Designing a minibinder against a glutaredoxin

The starting design is a helical minibinder of 93 residues, modelled against a glutaredoxin from Heterotremata. Every structure and outcome here is a computed prediction, and none is a laboratory measurement.

Target sequence: MLETVGQVVVYSIAGCPHCLAAKKTLRDSGVPFIDVPVDRFPSVQNWLQEKTGQTSVPQIFFNETFVGGNDSLQRAIKDEEEWNKLLSDIQTNEPKEGALNIPHPSEATDAAVPRISPN

Starting binder: PEEAIRELLELADEFARNPEAMSVEEFKERASRLARAVEDDVDRGVELFYRINDYALNHGGEEDHREVIEALEDILLEDMPLEIVERGLELFQ

This is the structural model for those sequences.
Amino acid sequence: MLETVGQVVVYSIAGCPHCLAAKKTLRDSGVPFIDVPVDRFPSVQNWLQEKTGQTSVPQIFFNETFVGGNDSLQRAIKDEEEWNKLLSDIQTNEPKEGALNIPHPSEATDAAVPRISPN
Amino acid sequence: PEEAIRELLELADEFARNPEAMSVEEFKERASRLARAVEDDVDRGVELFYRINDYALNHGGEEDHREVIEALEDILLEDMPLEIVERGLELFQ
């Protein structure tokens, strides 16, 4: 598992194969991440749409950098220069205030908890 | 190996119908053993990936299936090789 001071967030929904593939890719790369199921957090879903202009999932962030969806993540990993920049950023920098929206579990429409990649 | 996939989905249906008979932890342990039974068989692993995601799509709007779906997805994350997930994803294009 990579030691990080930054945050990686995957905005997802239940039953999303591309979301699962992205999360699996990050886990196997040793990258810790937070899974935010936006279908349970309407305010986060609205925030995300305002921030990126996109309604599709997954939407993946490394700190303030919007990587995109699973296809974008796969391309980023294959681009050594881009991947090393993403990894270096989360190893050395915290996200700017307001760059990410990680909800408290009590804000869910039910008692959902954002999931952290296990190690 | 086809038996393991069928048994896993039957276990998921049983858990969804009667969650009081089995804890989430017990379900995950039993389902994970069945998933690992096919981990060395790429074709069966791809079938398992497809079947779990299809289950989640068919039941994703049903609150009483939320816990079992989350557990199934955790099993894919924990027990399924990335190669199998990548190949399985092609089925949803």

The binder lies mainly against one target helix. Binder Phe49, Asn53, Leu89 and Phe92 gather around target Pro17, while binder Leu76 and Leu77 cover target Leu20. The binder backbone at Leu77 and Met80 hydrogen-bonds to target Lys24, and binder Glu73 bonds to the backbone of target Gly15. Each step mutates the reference, meaning the best design so far, and is compared with it.

Step 1 combines p.Asp74Ser, p.Leu77Asp and p.Leu82Phe, and predicted binding worsens sharply. The model finds no reliable pose. Binder Leu77, in helix 4, had rested on target Leu20, Lys23 and Lys24, binder Leu82 had leaned on target Lys24, and Asp74 had no steady partner. Putting a charge against a leucine is plausibly costly, but the three mutations cannot be separated.

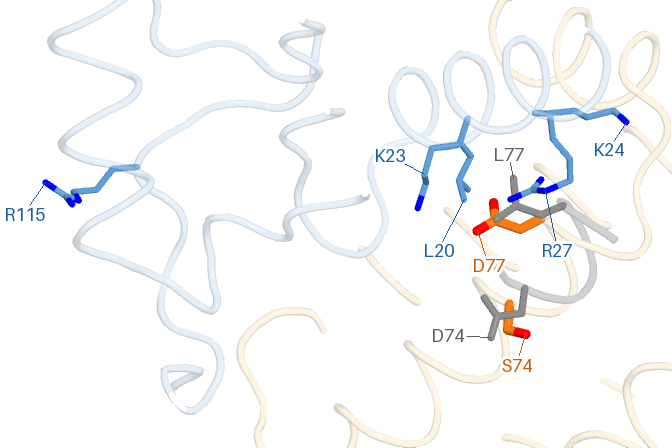
Binder p.Leu77Asp and p.Asp74Ser near target Leu20, Lys23 and Lys24, with old side chains gray, new ones orange and target residues blue. Here and below, any dashes link polar atoms that lie close in one sampled model; some don't hold up in repeat predictions, and the text doesn't count them.

Step 2 pairs p.Asn53Met with p.Leu77Arg, and the variant is predicted to associate far less readily than the reference. No dependable pose emerges. Binder Asn53, in helix 3, had touched target Pro17. Methionine may crowd that spot, or arginine may be repelled by the target's lysines.

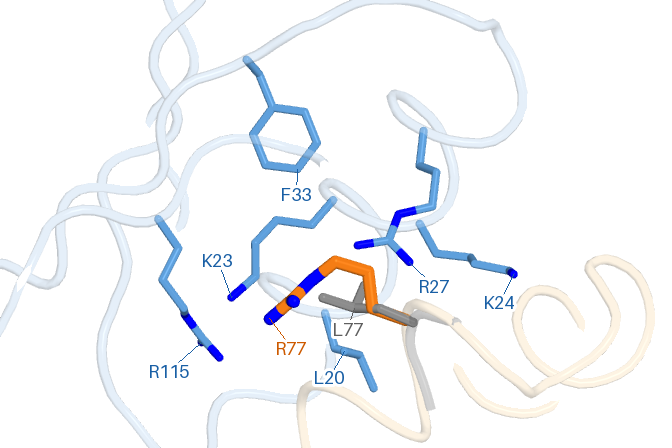
Binder p.Leu77Arg, laid onto the earlier pose, near target Leu20, Lys23, Lys24 and Arg27.

In step 3, the sequence containing p.Pro81Val is expected to bind more loosely. Binder Pro81, a loop residue, only grazes target Lys24, yet without it the placement becomes uncertain. Its rigid ring may shape the loop that presents neighbouring backbone groups to that lysine.

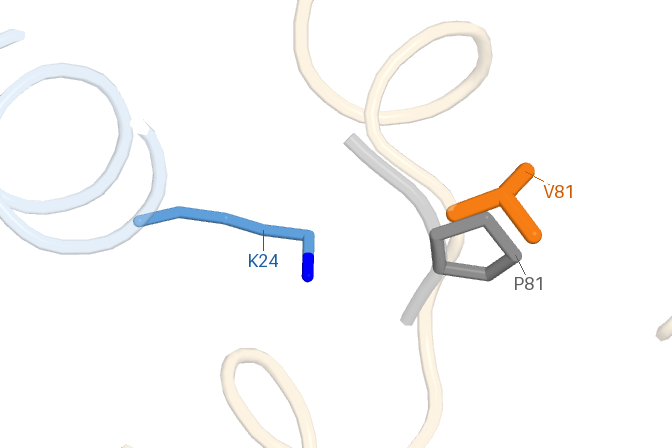
Binder p.Pro81Val beside target Lys24.

In step 4, the p.Glu63Ser variant looks, in the model, neither better nor worse than the reference. Binder Glu63, in helix 4, sits near the similarly charged target Asp110, which serine hardly reaches. Removing the apparent repulsion gains nothing, so Glu63 stays.

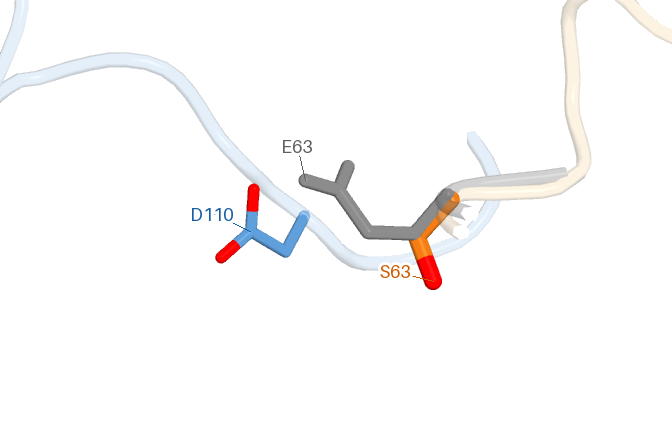
Binder p.Glu63Ser near target Asp110, with the old binder laid onto the new pose.

Step 5 makes p.Leu57Phe, and predicted binding improves. Binder Leu57, in helix 3, only brushed target Gly15. Phenylalanine packs against it and against Arg115 and Pro118 in the target's C-terminal tail, while its backbone hydrogen-bonds to Arg115. The broad ring seems to span a gap that leucine left open. This variant becomes the reference.

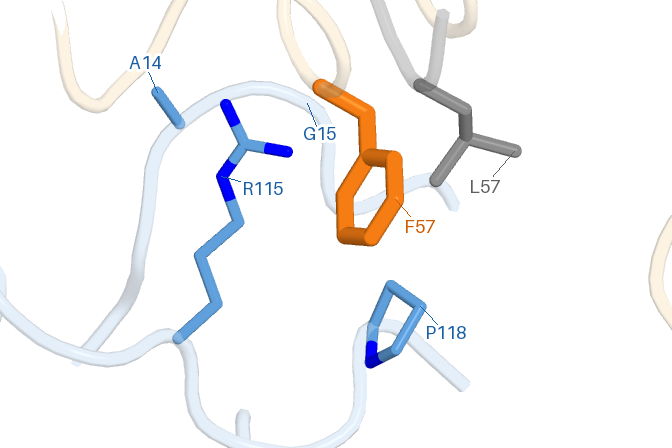
Binder p.Leu57Phe among target Gly15, Arg115 and Pro118.

Step 6 brings p.Asn53Trp, p.Arg66Asp and p.Leu77Trp, and the computed association is much weaker. The binder has no trustworthy placement. Aspartate might be expected to suit target Arg40, which binder Arg66 lay against, but any benefit is hidden. The tryptophans may be too large for the sites on target Pro17 and Leu20.

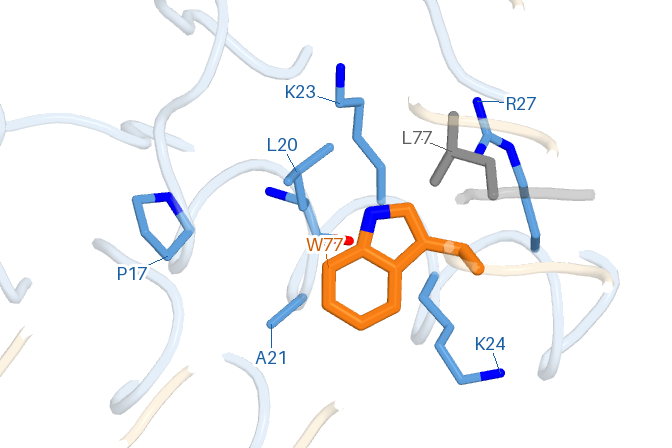
Binder p.Leu77Trp near target Leu20, Lys23 and Lys24.

In step 7, the sequence containing p.Leu77Arg, p.Glu78Asp and p.Phe92Tyr is predicted to bind far more loosely. Again the pose is unresolved. Binder Glu78 had only skimmed target Arg27, whereas binder Phe92 had packed on target Pro17. Every variant replacing Leu77 has fared badly, which suggests that leucine suits the site, although it never changes alone.

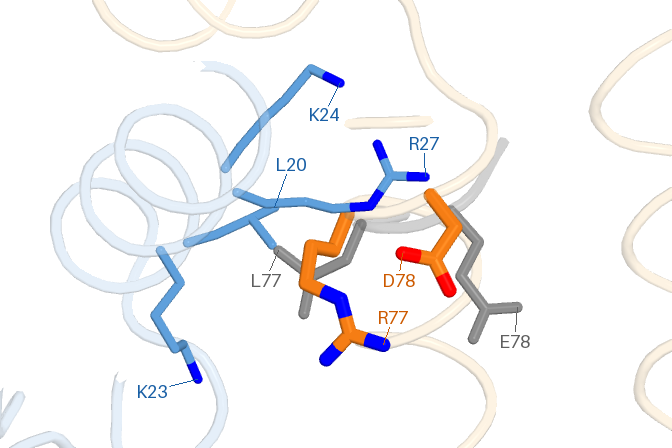
Binder p.Leu77Arg and p.Glu78Asp near target Leu20, Lys23, Lys24 and Arg27.

In step 8, the variant with p.Asn53His, p.Arg66Val and p.Phe92Tyr is modelled as a much poorer binder. It lacks a convincing pose even with Leu77 intact. Histidine and tyrosine add bulk with polar atoms around target Pro17, and valine gives up the long reach toward target Arg40. Any of these could contribute.

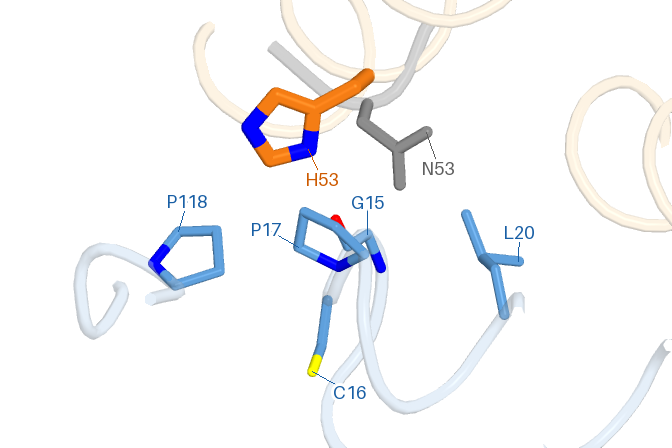
Binder p.Asn53His near target Gly15, Pro17 and Leu20.

Step 9 makes p.Leu82Ala and p.Leu89Ala, both in helix 5, and predicted binding improves. Binder Ala82 keeps only light contact with target Lys24. Binder Ala89 retains target Pro17 and His18 but gives up Ala21. Elsewhere, binder Val85 gains target Lys24, binder Glu78 forms a salt bridge with target Arg27, and binder Glu73 meets target Leu20 as binder Leu76 leaves it. Smaller side chains may let the helices settle together more comfortably. Both alanines are kept.

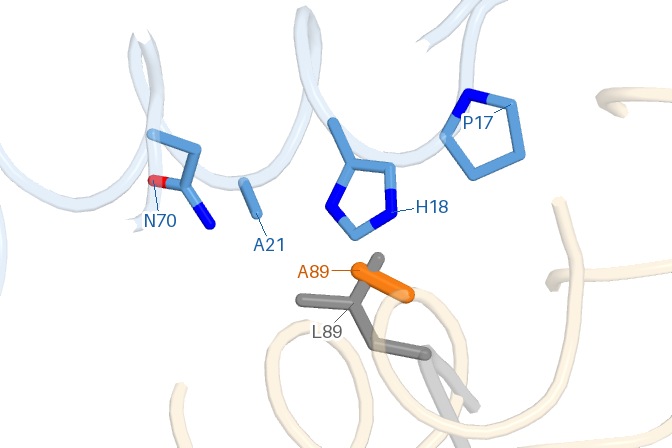
Binder p.Leu89Ala near target Pro17, His18 and Ala21.

Step 10 makes p.Glu73Asp, and the variant is predicted to associate more readily than the reference. Binder Glu73, in helix 4, had bonded to the backbone of target Gly15, packed on Leu20 and formed a salt bridge with Lys23. Aspartate loses the bridge, keeps the other contacts and adds target Ala14. Binder Ile69 also reaches target Ala14, and binder Arg66 pairs with target Asp39. The shorter acid probably draws the helix toward the target loop. Asp73 carries forward.

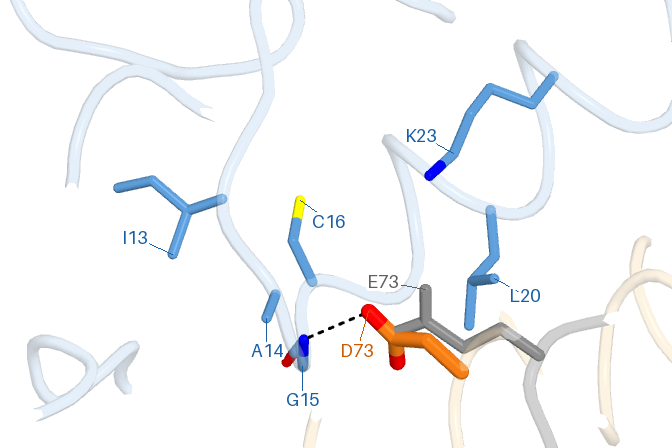
Binder p.Glu73Asp near target Ala14, Gly15, Leu20 and Lys23.

In step 11, the sequence containing p.Asp73Gln is expected to bind much more loosely. The hydrogen bond to target Gly15 disappears, packing on target Ala14 and Leu20 fades, and the pose shifts. Binder Phe57 also loses target Ser117 and Pro118. Glutamine is about as long as the earlier glutamate, which held that bond, so the carboxylate appears to matter as well as the length.

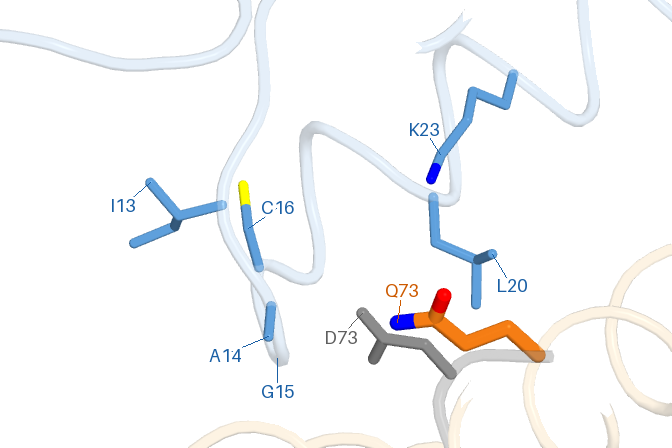
Binder p.Asp73Gln near target Ala14, Gly15, Leu20 and Lys23.

In step 12, the variant with p.Ala56Ile, p.Glu78Arg and p.Phe92Gly looks far worse in prediction. No pose is well supported. Binder Ala56 and Glu78 had only marginal contacts, with target Gly15 and Arg27 respectively. Binder Phe92, in the terminal loop, had lain on target Pro17 and Pro118, its backbone bonded to target His18. Aromatic rings stack well on prolines, so losing this one is a likely cause, though not an isolated one.

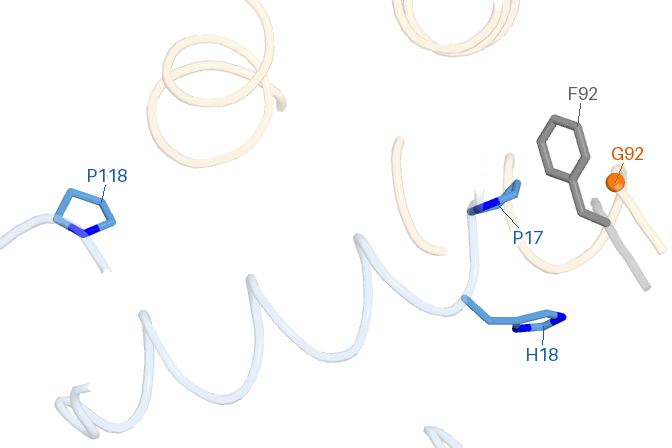
Binder p.Phe92Gly near target Pro17, His18 and Pro118.

Step 13 combines p.Phe57Leu, p.Gly60Glu and p.Ala89Trp, and predicted binding worsens greatly. The model cannot settle on a placement. The binder loses the ring that lay along target Arg115 to Pro118, gains a charged side chain in the loop passing target Val113, and presents a very large residue to target Pro17. The damage cannot be apportioned.

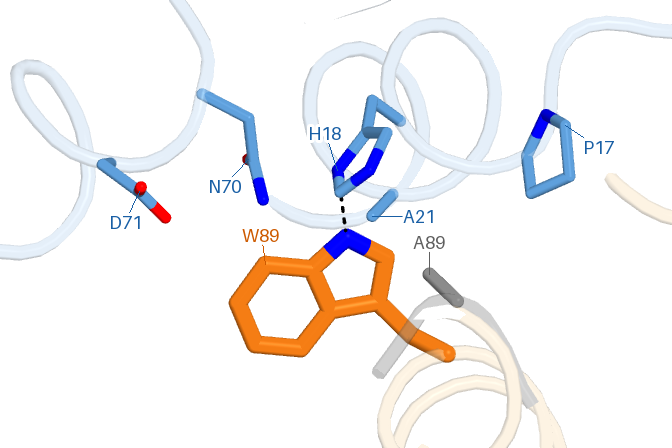
Binder p.Ala89Trp near target Pro17, His18 and Ala21.

Step 14 makes p.Ala89Ile alone, and the variant is computed to associate far less readily. Isoleucine adds target His18 and Ala21 to the contact with Pro17, but binder Phe57 loses target Ser117 and Pro118, and binder Asp73 loses target Leu20. Leucine made the same local contacts in earlier references, so isoleucine's branching near the backbone may compound its bulk and prop the surfaces apart.

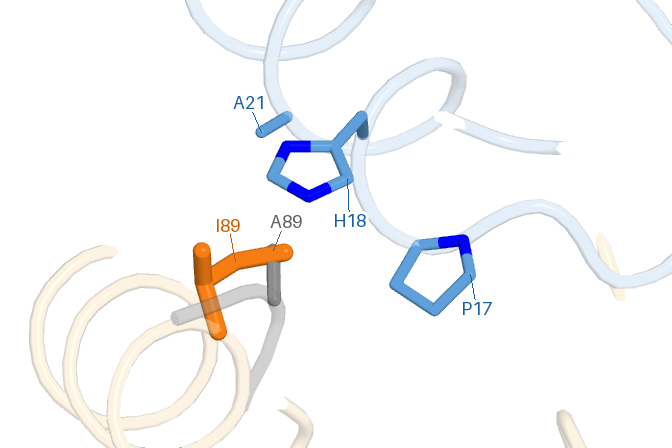
Binder p.Ala89Ile against target Pro17, His18 and Ala21.

In step 15, the sequence containing p.Ile52Val and p.Asp64Ser is predicted to bind more tightly. Neither position, in helices 3 and 4, steadily touches the target before or after. Binder Arg66 trades its bridge to target Asp39 for bonds to the backbone of target Thr109 and Asp110, and binder Phe57 loses some tail packing. These contacts do not clearly explain the gain. Both mutations join the reference.

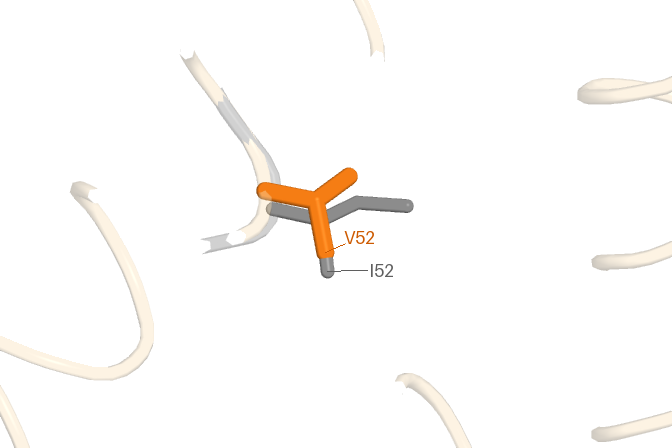
Binder p.Ile52Val, with no target residue close enough to draw.

In step 16, the variant with p.Ala21Gly, p.Asn53Val and p.Glu90Arg is modelled as a better binder. Binder positions 21 and 90 make no lasting target contact. Binder Val53 packs on target Pro17 as asparagine did, and a compact nonpolar group may suit that ring, though valine cannot be credited alone. Binder Leu77 takes over target Leu20 from Leu76, and the new backbone bonds from Arg66 lapse. All three mutations are kept.

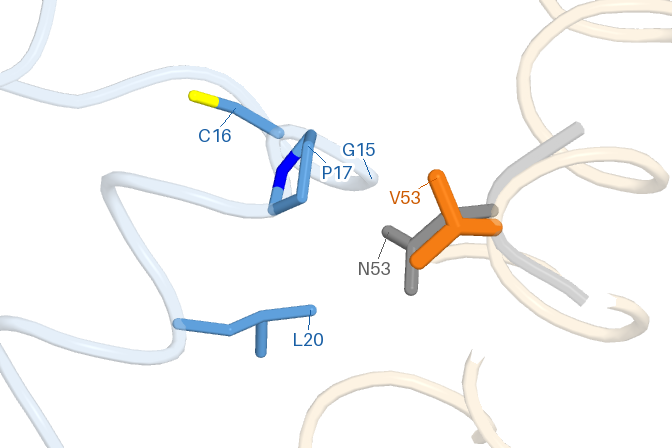
Binder p.Asn53Val near target Gly15, Pro17 and Leu20.

Step 17 pairs p.Phe57Tyr with p.Glu70Tyr, and predicted binding worsens. Binder Tyr57 preserves the contacts that Phe57 now makes along target Arg115 to Pro118. Binder Tyr70, in helix 4, turns a glancing approach into packing on target Ala14, Arg40 and Val113, with a hydrogen bond to Asp39. However, binder Arg66 loses target Arg40 and binder Leu77 loses target Leu20. The added contacts may come at the expense of better ones.

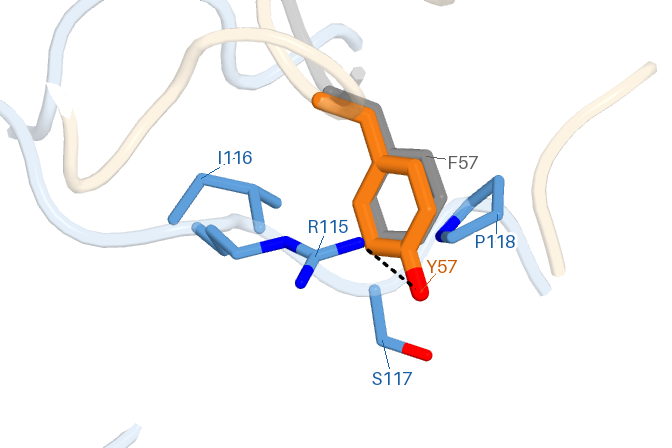
Binder p.Phe57Tyr along target Arg115, Ile116, Ser117 and Pro118.

Step 18 makes p.Arg66Phe and p.Phe92Trp, and the expected association is much weaker. Binder Arg66 had a salt bridge to target Asp39 and a bond to the backbone of target Ala111. Phenylalanine can make neither and simply rests on target Arg40 and Asp110. Binder Trp92 keeps target Pro17 but loses Pro118 and the backbone bond to His18. Either loss could matter.

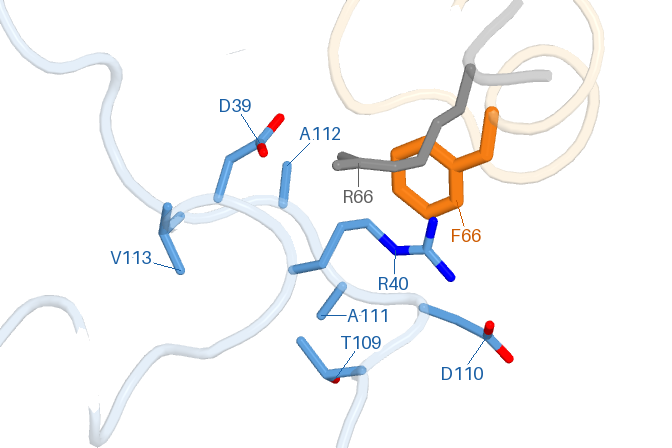
Binder p.Arg66Phe near target Asp39, Arg40, Asp110 and Ala111.

In step 19, the sequence containing p.Glu78Tyr and p.Ala89Phe is predicted to bind far more loosely. No credible pose remains. Binder Glu78 had scarcely met target Arg27, so crowding at target Pro17 is the likelier explanation, consistent with the isoleucine result at binder position 89.

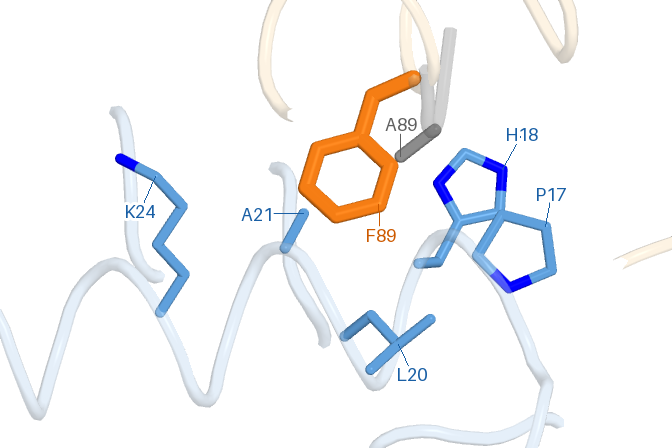
Binder p.Ala89Phe near target Pro17, His18 and Ala21.

The best design overall is the reference from step 16, with a confidently modelled interface and far better predicted binding than the start. It carries p.Ala21Gly, p.Ile52Val, p.Asn53Val, p.Leu57Phe, p.Asp64Ser, p.Glu73Asp, p.Leu82Ala, p.Leu89Ala and p.Glu90Arg.

Final binder: PEEAIRELLELADEFARNPEGMSVEEFKERASRLARAVEDDVDRGVELFYRVVDYAFNHGGEESHREVIEALDDILLEDMPAEIVERGARLFQ

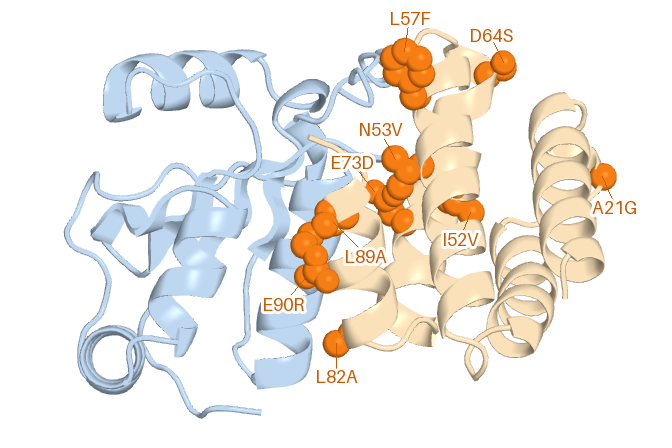
The final complex, with the target pale blue, the binder pale orange and side chains that differ from the start as orange spheres.

Against this target, the predictions favor a close, mostly nonpolar fit around its Pro17 and Leu20, with binder Phe49 and Phe92 supplying rings, Val53 and Ala89 staying compact, and Leu77 reaching from Leu20 to Lys24. They favor a small residue at binder position 82 and proline at 81, beside the backbone bonds to target Lys24. They also favor a short acid at binder position 73 for the backbone of target Gly15, and phenylalanine at 57 for the target's tail, where binder Gly60 and Gly61 add backbone bonds to target Val113. Arginine at binder position 66 appears to suit target Asp39 despite the nearby Arg40.

The predictions argue most directly against glutamine at 73, isoleucine at 89 and valine at 81. Combined mutations also caution against charge or extra bulk at 77, large residues at 53 and 89, and replacing Arg66 or Phe92. Added contacts help only when the rest of the interface still fits.